Edits to a nanobody modelled against adenosylcobinamide kinase

The target is adenosylcobinamide kinase from Halalkalibacter oceani, possibly a single domain of it: MICFMTGGVRSGKSRYAEQRAIELAQKKDCRLHYLATSAVYDGEMEQRVNFHQQQRQASGQNWHVWEQERNVDTLLAQIDKQDVVLLDCVTTLVSNELFYGWERGEERWRDADYQRKVVAKLTALFTQLAADYQAVIVSNEVTSDLPVADEGTFVYQRILGQLHCELVALADEAIELECGVPCWKKGGRVC

The starting nanobody is: QVQLQESGGGLVQAGGSLRLSCAASGSISGIYETGWYRQAPGKLRELVAAIYSSGSTEYADSVKGRFTISRDNAKNTVYLQMNSLKAEDTAVYYCNAIQREGRLKDFYWGQGTQVTVSS

A model of the two together, with the target as the first chain:
């Protein structure tokens, strides 16, 4: 089961997604898992991660937080089926996978075979989440901070758009958030 | 698993003091942050004070100079000394711990202890 959520930066979608995950986990013996795709690179990034941690603590829930930038699919083996998974976020995850090695000057994203492998890996992740888990998946409509120039941005946007279409097709619920207000694009509030 | 048990809450007059205790038990290896949060009815839990494994502390602006967090490692217990209590400090106080194992962070909460400050 997938609930797919989109919205712009500061749309309130992170808070709304956490609340949706908590609602789904009210079933007996369901645990909450948060897949954190952001990496801590320096003090500024570390501060942003700490802000999100404080937000999660404010919920009063026993979160299991997995801090992993890439290969998030490998975490599923450590998560019980029918547990609730909050993936935050697809936008960052695609960037992490596509631009892997950019710090070393690598441009793997230029290779069409690599692009297909990234799409295949993430499609498999979403298919498994849909089949075996209860998932809230968060993505942005706009990305502001990519490590590459215009050509890399174009490849990224194309892949992200393809994956968003796949997520809408897999999802039981699709919600767009505008200033904290949900707009259901698919399904209802069914868990 | 980590279990957290709070104690020391109660009714106190404004200007008075209370000391809260949070005892941790179970598989406590890897706890790197323990703290106190409070929640008034209809509100989210808010940070009051935290203590890190390094010994560093953090306080909410509203309690700085009045509250002190401390730790007794031998007893696996964290304390919150609350002085100069005000009516707005009335809340349920919760102990929270964060345990890290590699890339996994687990959040644990106690059951809470009521603090009521009468004017």

The site comprises a target helix bearing Q53 and Q57, a loop from G60 to W63, and a strand from H64 to Q68. The binder's CDR3 runs along the strand, pairing backbones with target W63, V65 and E67, while its framework residues Y37, R45 and W109 meet the helix and loop. Numbering is sequential along each chain and follows no antibody scheme. All structures and outcomes here are computed predictions, not measurements. Each design edits the current lead, initially the starting nanobody, and is compared with it.

Design 1 changes F to Y at position 107 and Y to H at position 108, both in CDR3. Under this variant, interaction with the target is predicted to be favoured. Y107 keeps the backbone pairing with target W63 and the packing against Q53, Q57 and V65, and adds a hydrogen bond to R56. Position 108 only grazes target N62, before and after. A hydroxyl plausibly suits this polar helix face, though neither edit is tested alone. Both carry forward into the new lead.

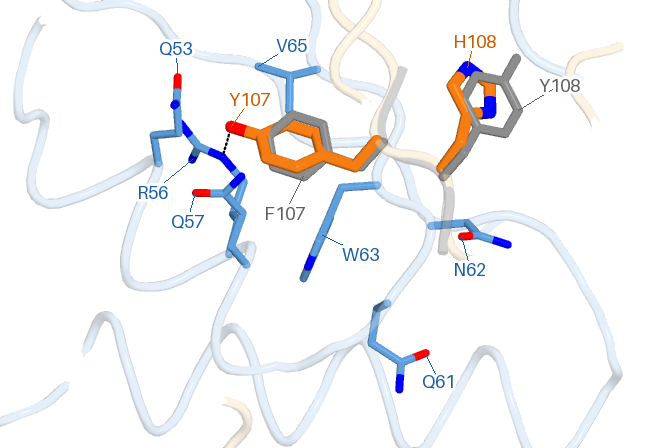
F to Y at 107 and Y to H at 108, with old side chains in gray, new ones in orange, and target residues including R56, N62 and W63 in blue. Each close-up shows one of several predicted models, with close polar atoms joined by dashes; the text follows the consensus of the predictions, so the two can differ.

Design 2 changes R to H at position 103 and Y to Q at position 107, both in CDR3. With these edits, the modelled association deteriorates sharply. No reliable pose emerges. In the lead, R103 contacts target E67 and Q68, and the Y107 ring lies between helix and strand. Losing either the long arginine or the broad ring could be responsible.

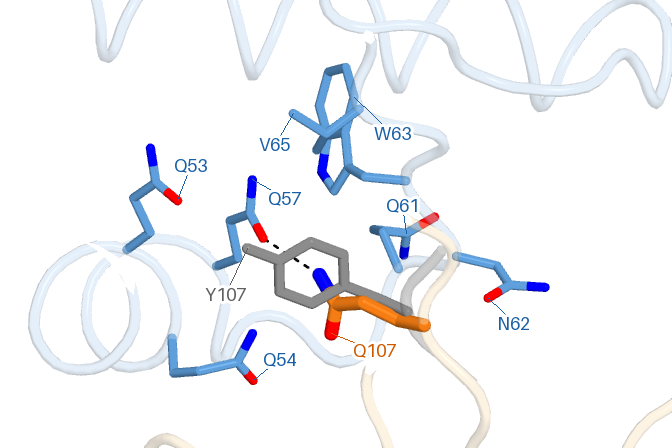
Y to Q at 107, with target Q53, Q57, W63 and V65.

Design 3 changes N to S at position 96 and D to E at position 106, both in CDR3. For this variant, the predicted affinity declines. N96 hydrogen-bonds to target Q57, which the shorter serine hardly reaches. The longer E106 rests against target H64 without the hydrogen bond that D106 makes, and binder W109 loses contacts with the target loop. Side-chain length probably matters for placing these polar groups.

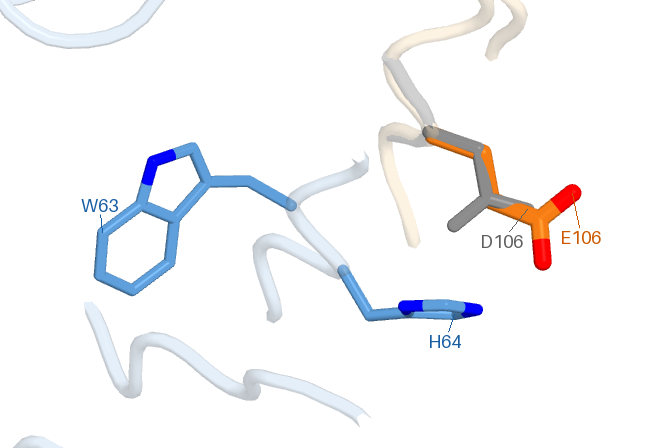
D to E at 106, with target W63 and H64.

Design 4, L to F at position 104 and H to N at position 108, both in CDR3, is predicted to be a worse binder. F104 lies against target H64 and W66 as leucine does, and N108 remains marginal to N62. Binder K105 loses its hydrogen bond to target Q53 but also its proximity to the like-charged R56. The larger ring finds no new partner, and the contacts do not clearly explain the decline.

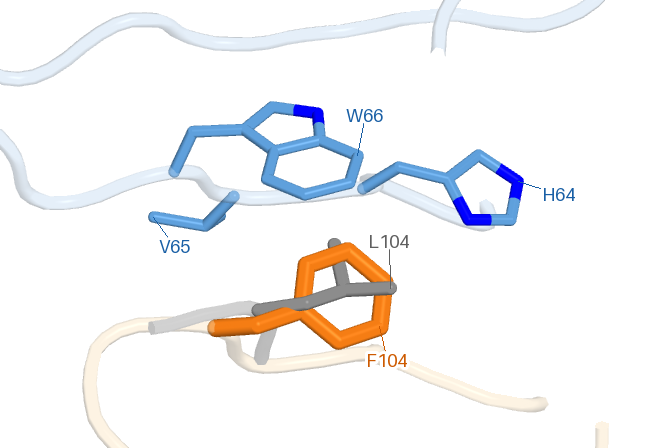
L to F at 104, with target H64, V65 and W66.

Design 5 changes Y to F at position 32 in CDR1 and Y to R at position 107. Interaction with the target is predicted to be strongly disfavoured, and the model cannot settle on a pose. Y32 only brushes target Q53 in the lead, so suspicion falls on position 107. Arginine there removes the aromatic surface and may also bring a positive charge near target R56.

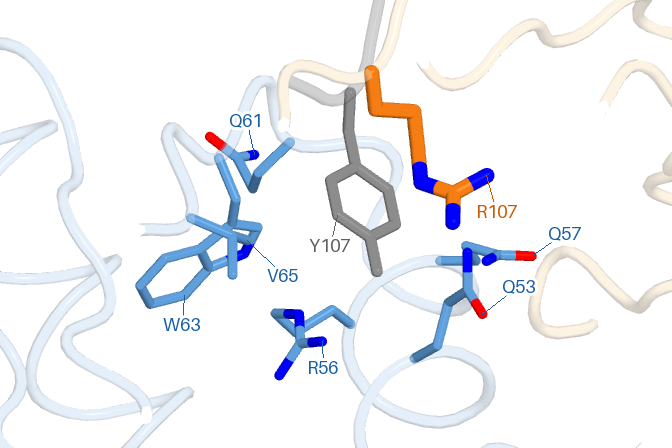
Y to R at 107, with target Q53, R56, Q57 and W63.

Design 6 changes I to L at position 98 in CDR3 and L to F at position 104. The modelled association seems to deteriorate greatly, leaving no dependable pose. In the lead, I98 rests on target Q53 and L104 on H64 and W66. Since F104 still allows a pose in design 4, the altered branching at 98 may add to the damage.

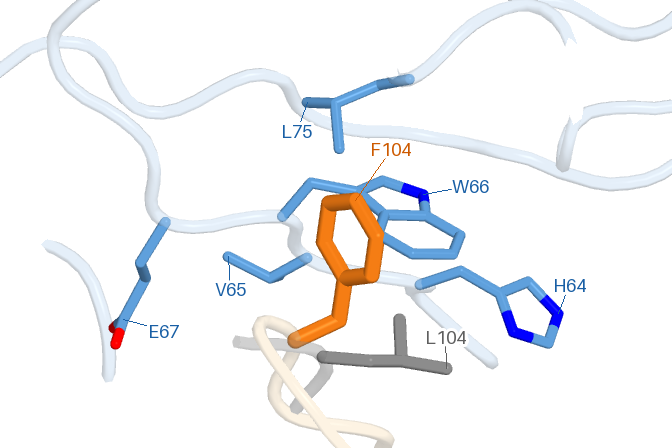
L to F at 104, laid onto the lead's pose, with target H64, V65 and W66.

Design 7 changes Y to G at position 32 and Y to F at position 52 in CDR2. The predicted affinity falls, and the binder shifts on the target. G32 makes no lasting contact, while position 52, previously free, now packs against target Q47, R48 and F51. Other contacts form with target F51 and E44, but binder E33 and Y37 lose their hydrogen bonds to the helix. The new patch apparently does not repay that loss.

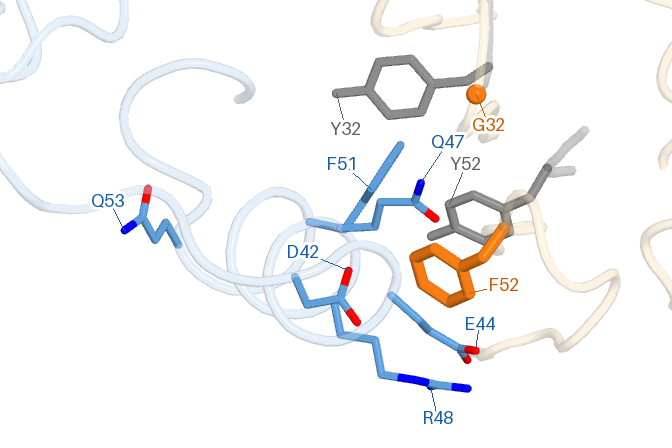
Y to F at 52 and Y to G at 32, with target Q47, R48, F51 and Q53.

Design 8, Y to W at position 52 and R to D at position 103, is expected to be a far worse binder. It cannot be placed with confidence. Y52 has no stable target contact in the lead, whereas R103 pairs backbones with target E67 and hydrogen-bonds to Q68. Aspartate would shorten that reach and put a negative charge near E67, although the bulky tryptophan may also contribute.

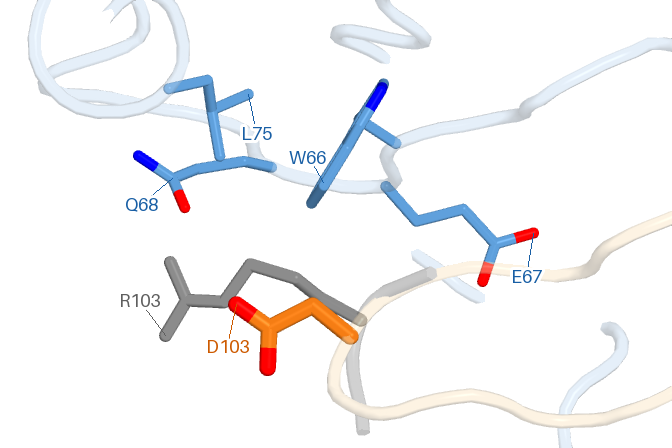
R to D at 103, laid onto the lead's pose, with target W66, E67 and Q68.

Design 9 changes T to D at position 57 in CDR2 and Y to D at position 107. Under this variant, interaction is predicted to be disfavoured. Binder position 57 stays clear of the target. D107 keeps the backbone pairing with target W63, hydrogen-bonds to Q57 and touches N62, but gives up the ring's packing and the bond to R56. A small polar group seems a poor substitute for that broad surface.

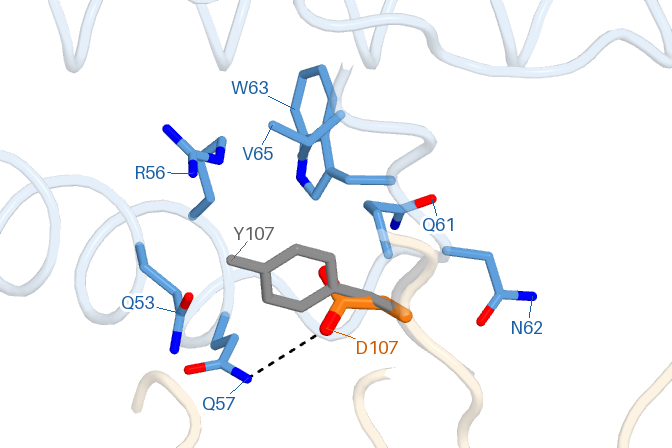
Y to D at 107, with target R56, Q57, N62 and W63.

Design 10 changes I to H at position 98 and R to K at position 103. With these edits, the computed association deteriorates markedly. K103 reproduces the arginine's contacts with target E67 and Q68. H98 trades packing on target Q53 for a hydrogen bond to Q57, and binder E33 and K105 lose their hydrogen bonds to the helix. This points tentatively to position 98, where isoleucine may fit more snugly.

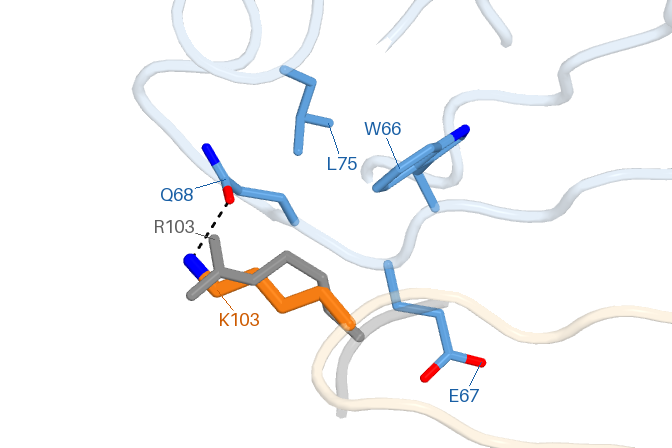
R to K at 103, with target W66, E67 and Q68.

Design 11 changes R to K at position 103 and Y to H at position 107. For this variant, the predicted affinity declines. Lysine again preserves the contacts with target E67 and Q68. H107 holds on to target W63 but loses the helix and V65, and binder I98 comes away from Q53. The smaller, more polar ring probably fails to span helix and strand.

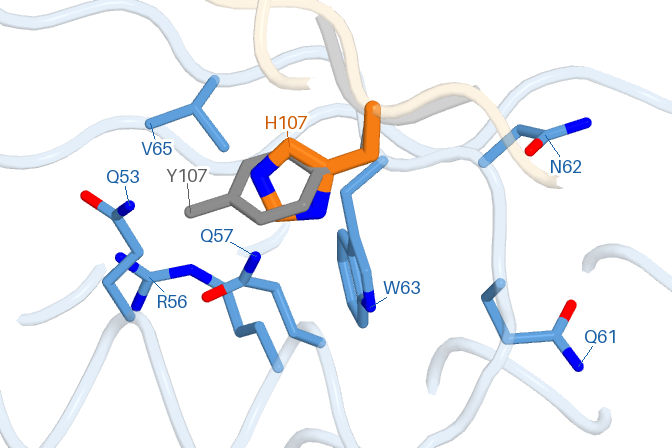
Y to H at 107, with target Q53, R56, W63 and V65.

Design 12 changes E to H at position 33 in CDR1 and S to Q at position 56 in CDR2, with little change in predicted binding. H33 exchanges hydrogen bonds to target Q53 and Q57 for packing on V49, and binder position 56 stays out of contact. Binder Y32 and Y52 gain contacts while I98 and K105 lose theirs with Q53, so gains and losses may cancel. The lead is retained.

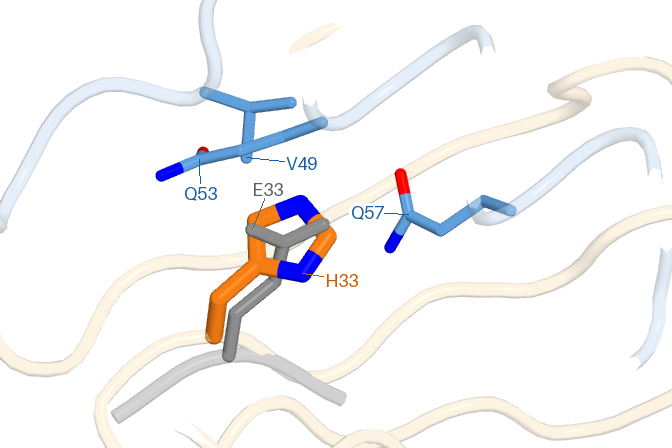
E to H at 33, with target V49, Q53 and Q57.

Design 13 changes E to V at position 33 and K to T at position 105 in CDR3. Interaction with the target is predicted to be essentially unaffected, and the lead stands. V33 makes no lasting contact. T105 keeps the backbone pairing with target V65 but loses the salt bridge to E67 and the hydrogen bond to Q53. Both charged side chains appear dispensable, perhaps partly because removing lysine relieves repulsion from target R56.

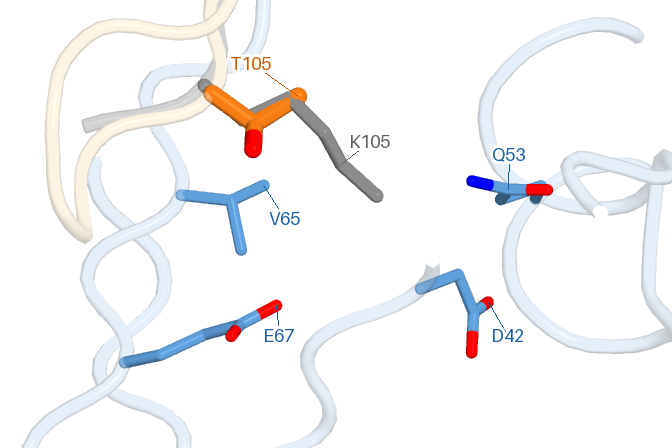
K to T at 105, with target Q53, V65 and E67.

Design 14 changes I to F at position 98 and Y to F at position 107. The modelled association seems to deteriorate severely, with no trustworthy pose. In the lead, both residues lie against target Q53. The starting nanobody docks with F107, so crowding by a ring at 98 is the likelier cause, possibly compounded by losing the hydrogen bond to target R56.

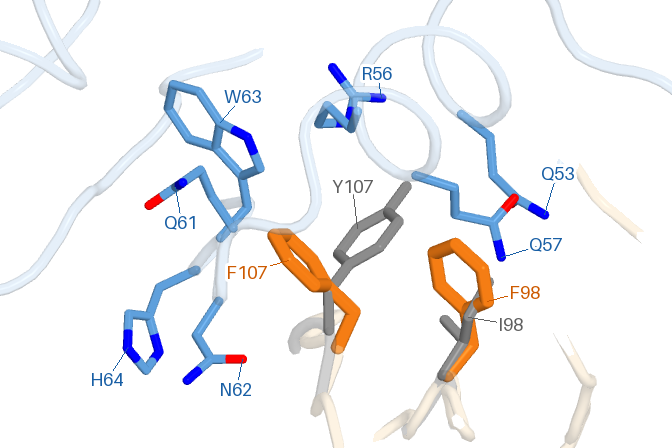
Y to F at 107 and I to F at 98, laid onto the lead's pose, with target Q53, R56 and Q57.

Design 15 changes D to S at position 106 and H to Y at position 108. For this variant, the predicted affinity improves. S106 keeps the hydrogen bond to target H64, and the restored Y108 packs against the same histidine, whereas H108 only grazes N62. Binder E33 and R45 lose some contacts. Engaging H64 with a neutral hydroxyl and a ring may explain the gain, though their shares cannot be separated. Both edits carry forward into the new lead.

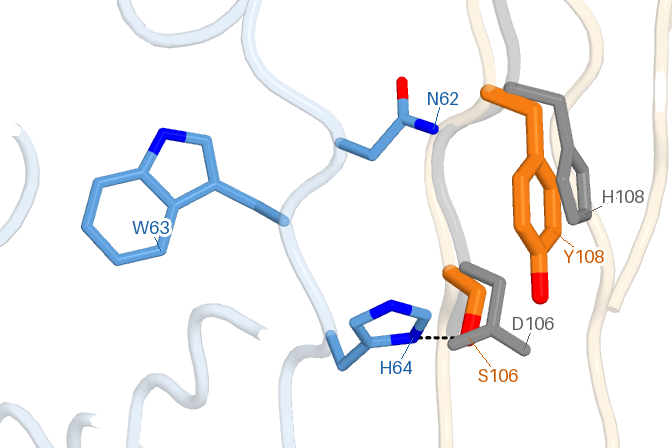
D to S at 106 and H to Y at 108, with target N62, W63 and H64.

Design 16, Y to D at position 32 and K to S at position 105, brings no appreciable change in predicted binding. Position 32 remains out of contact, and S105 pairs backbones with target V65 just as K105 does. The pose shifts, with binder R100 losing its salt bridge to target E67 and Y107 gaining a hydrogen bond to Q53. Position 105 again seems to act through its backbone. The lead is kept.

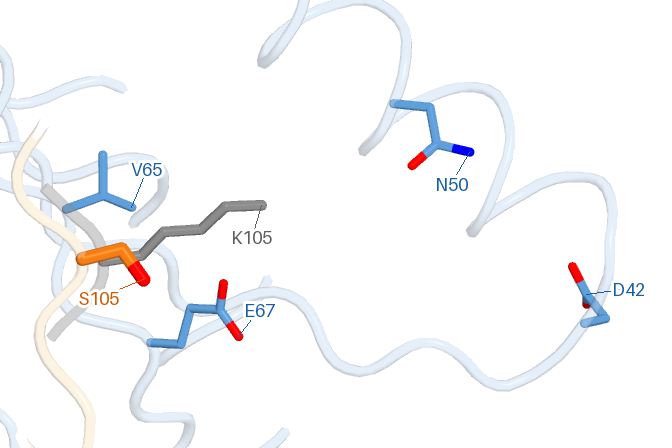
K to S at 105, with target N50, V65 and E67.

Design 17 changes Y to D at position 32 and S to D at position 54 in CDR2. Under this variant, interaction is expected to be about the same. Neither position holds a target contact before or after, which probably explains why the added charges matter little. The edits are not carried forward.

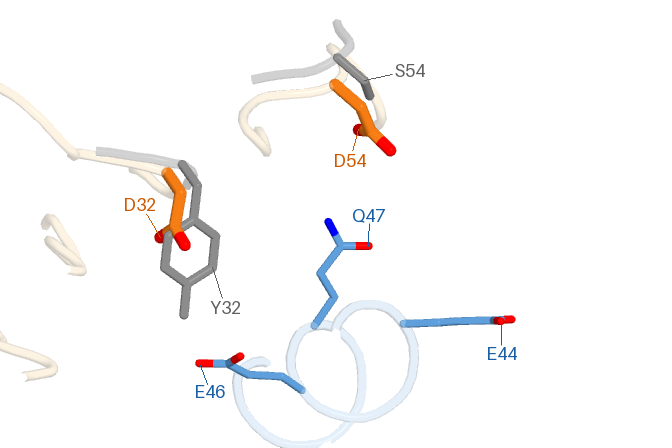
S to D at 54 and Y to D at 32, with target E44, E46 and Q47.

The best overall is design 15, which is predicted to bind far better than the starting nanobody, with moderate confidence in its interface. Because position 108 returns to tyrosine, its only net edits are D to S at position 106 and F to Y at position 107. Its sequence is: QVQLQESGGGLVQAGGSLRLSCAASGSISGIYETGWYRQAPGKLRELVAAIYSSGSTEYADSVKGRFTISRDNAKNTVYLQMNSLKAEDTAVYYCNAIQREGRLKSYYWGQGTQVTVSS

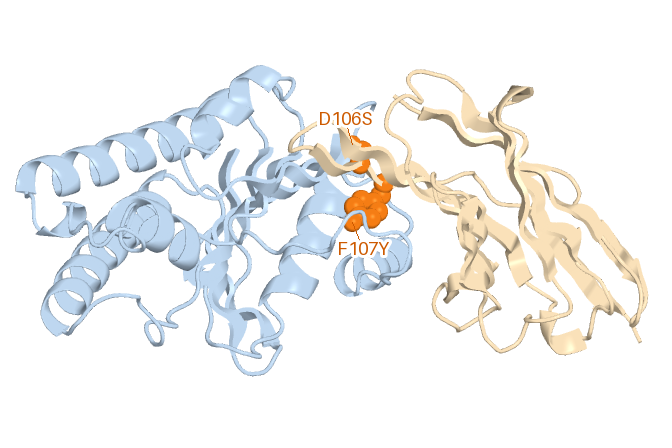
The whole final complex, with the target in pale blue, the binder in pale orange, and side chains that differ from the start as orange spheres.

The predictions favour a binder whose CDR3 pairs backbones with the target strand, through positions 103, 105 and 107 to target E67, V65 and W63. They favour a large, uncharged aromatic at 107, with tyrosine the best supported, although its hydrogen bond to target R56 does not persist in the final model. Around target H64 they favour leucine at 104, a short hydrogen-bonding residue such as serine at 106, and tyrosine at 108. Binder Y37, N96 and W109 hold target Q57 and the adjoining loop, and R100 offers a positive charge to E67.

Because every edit comes paired with another, the cautions are inferences. The predictions argue against Q, R, D or H at 107, against lengthening 106 or shortening 96, and against replacing I98 or R103, although I98 makes no steady contact in the final model. Large rings swapped in at 52 or 104 bring no predicted benefit. Binder positions 33, 54, 56 and 105 tolerate the substitutions tried, as does position 32 with aspartate, but show no predicted gain.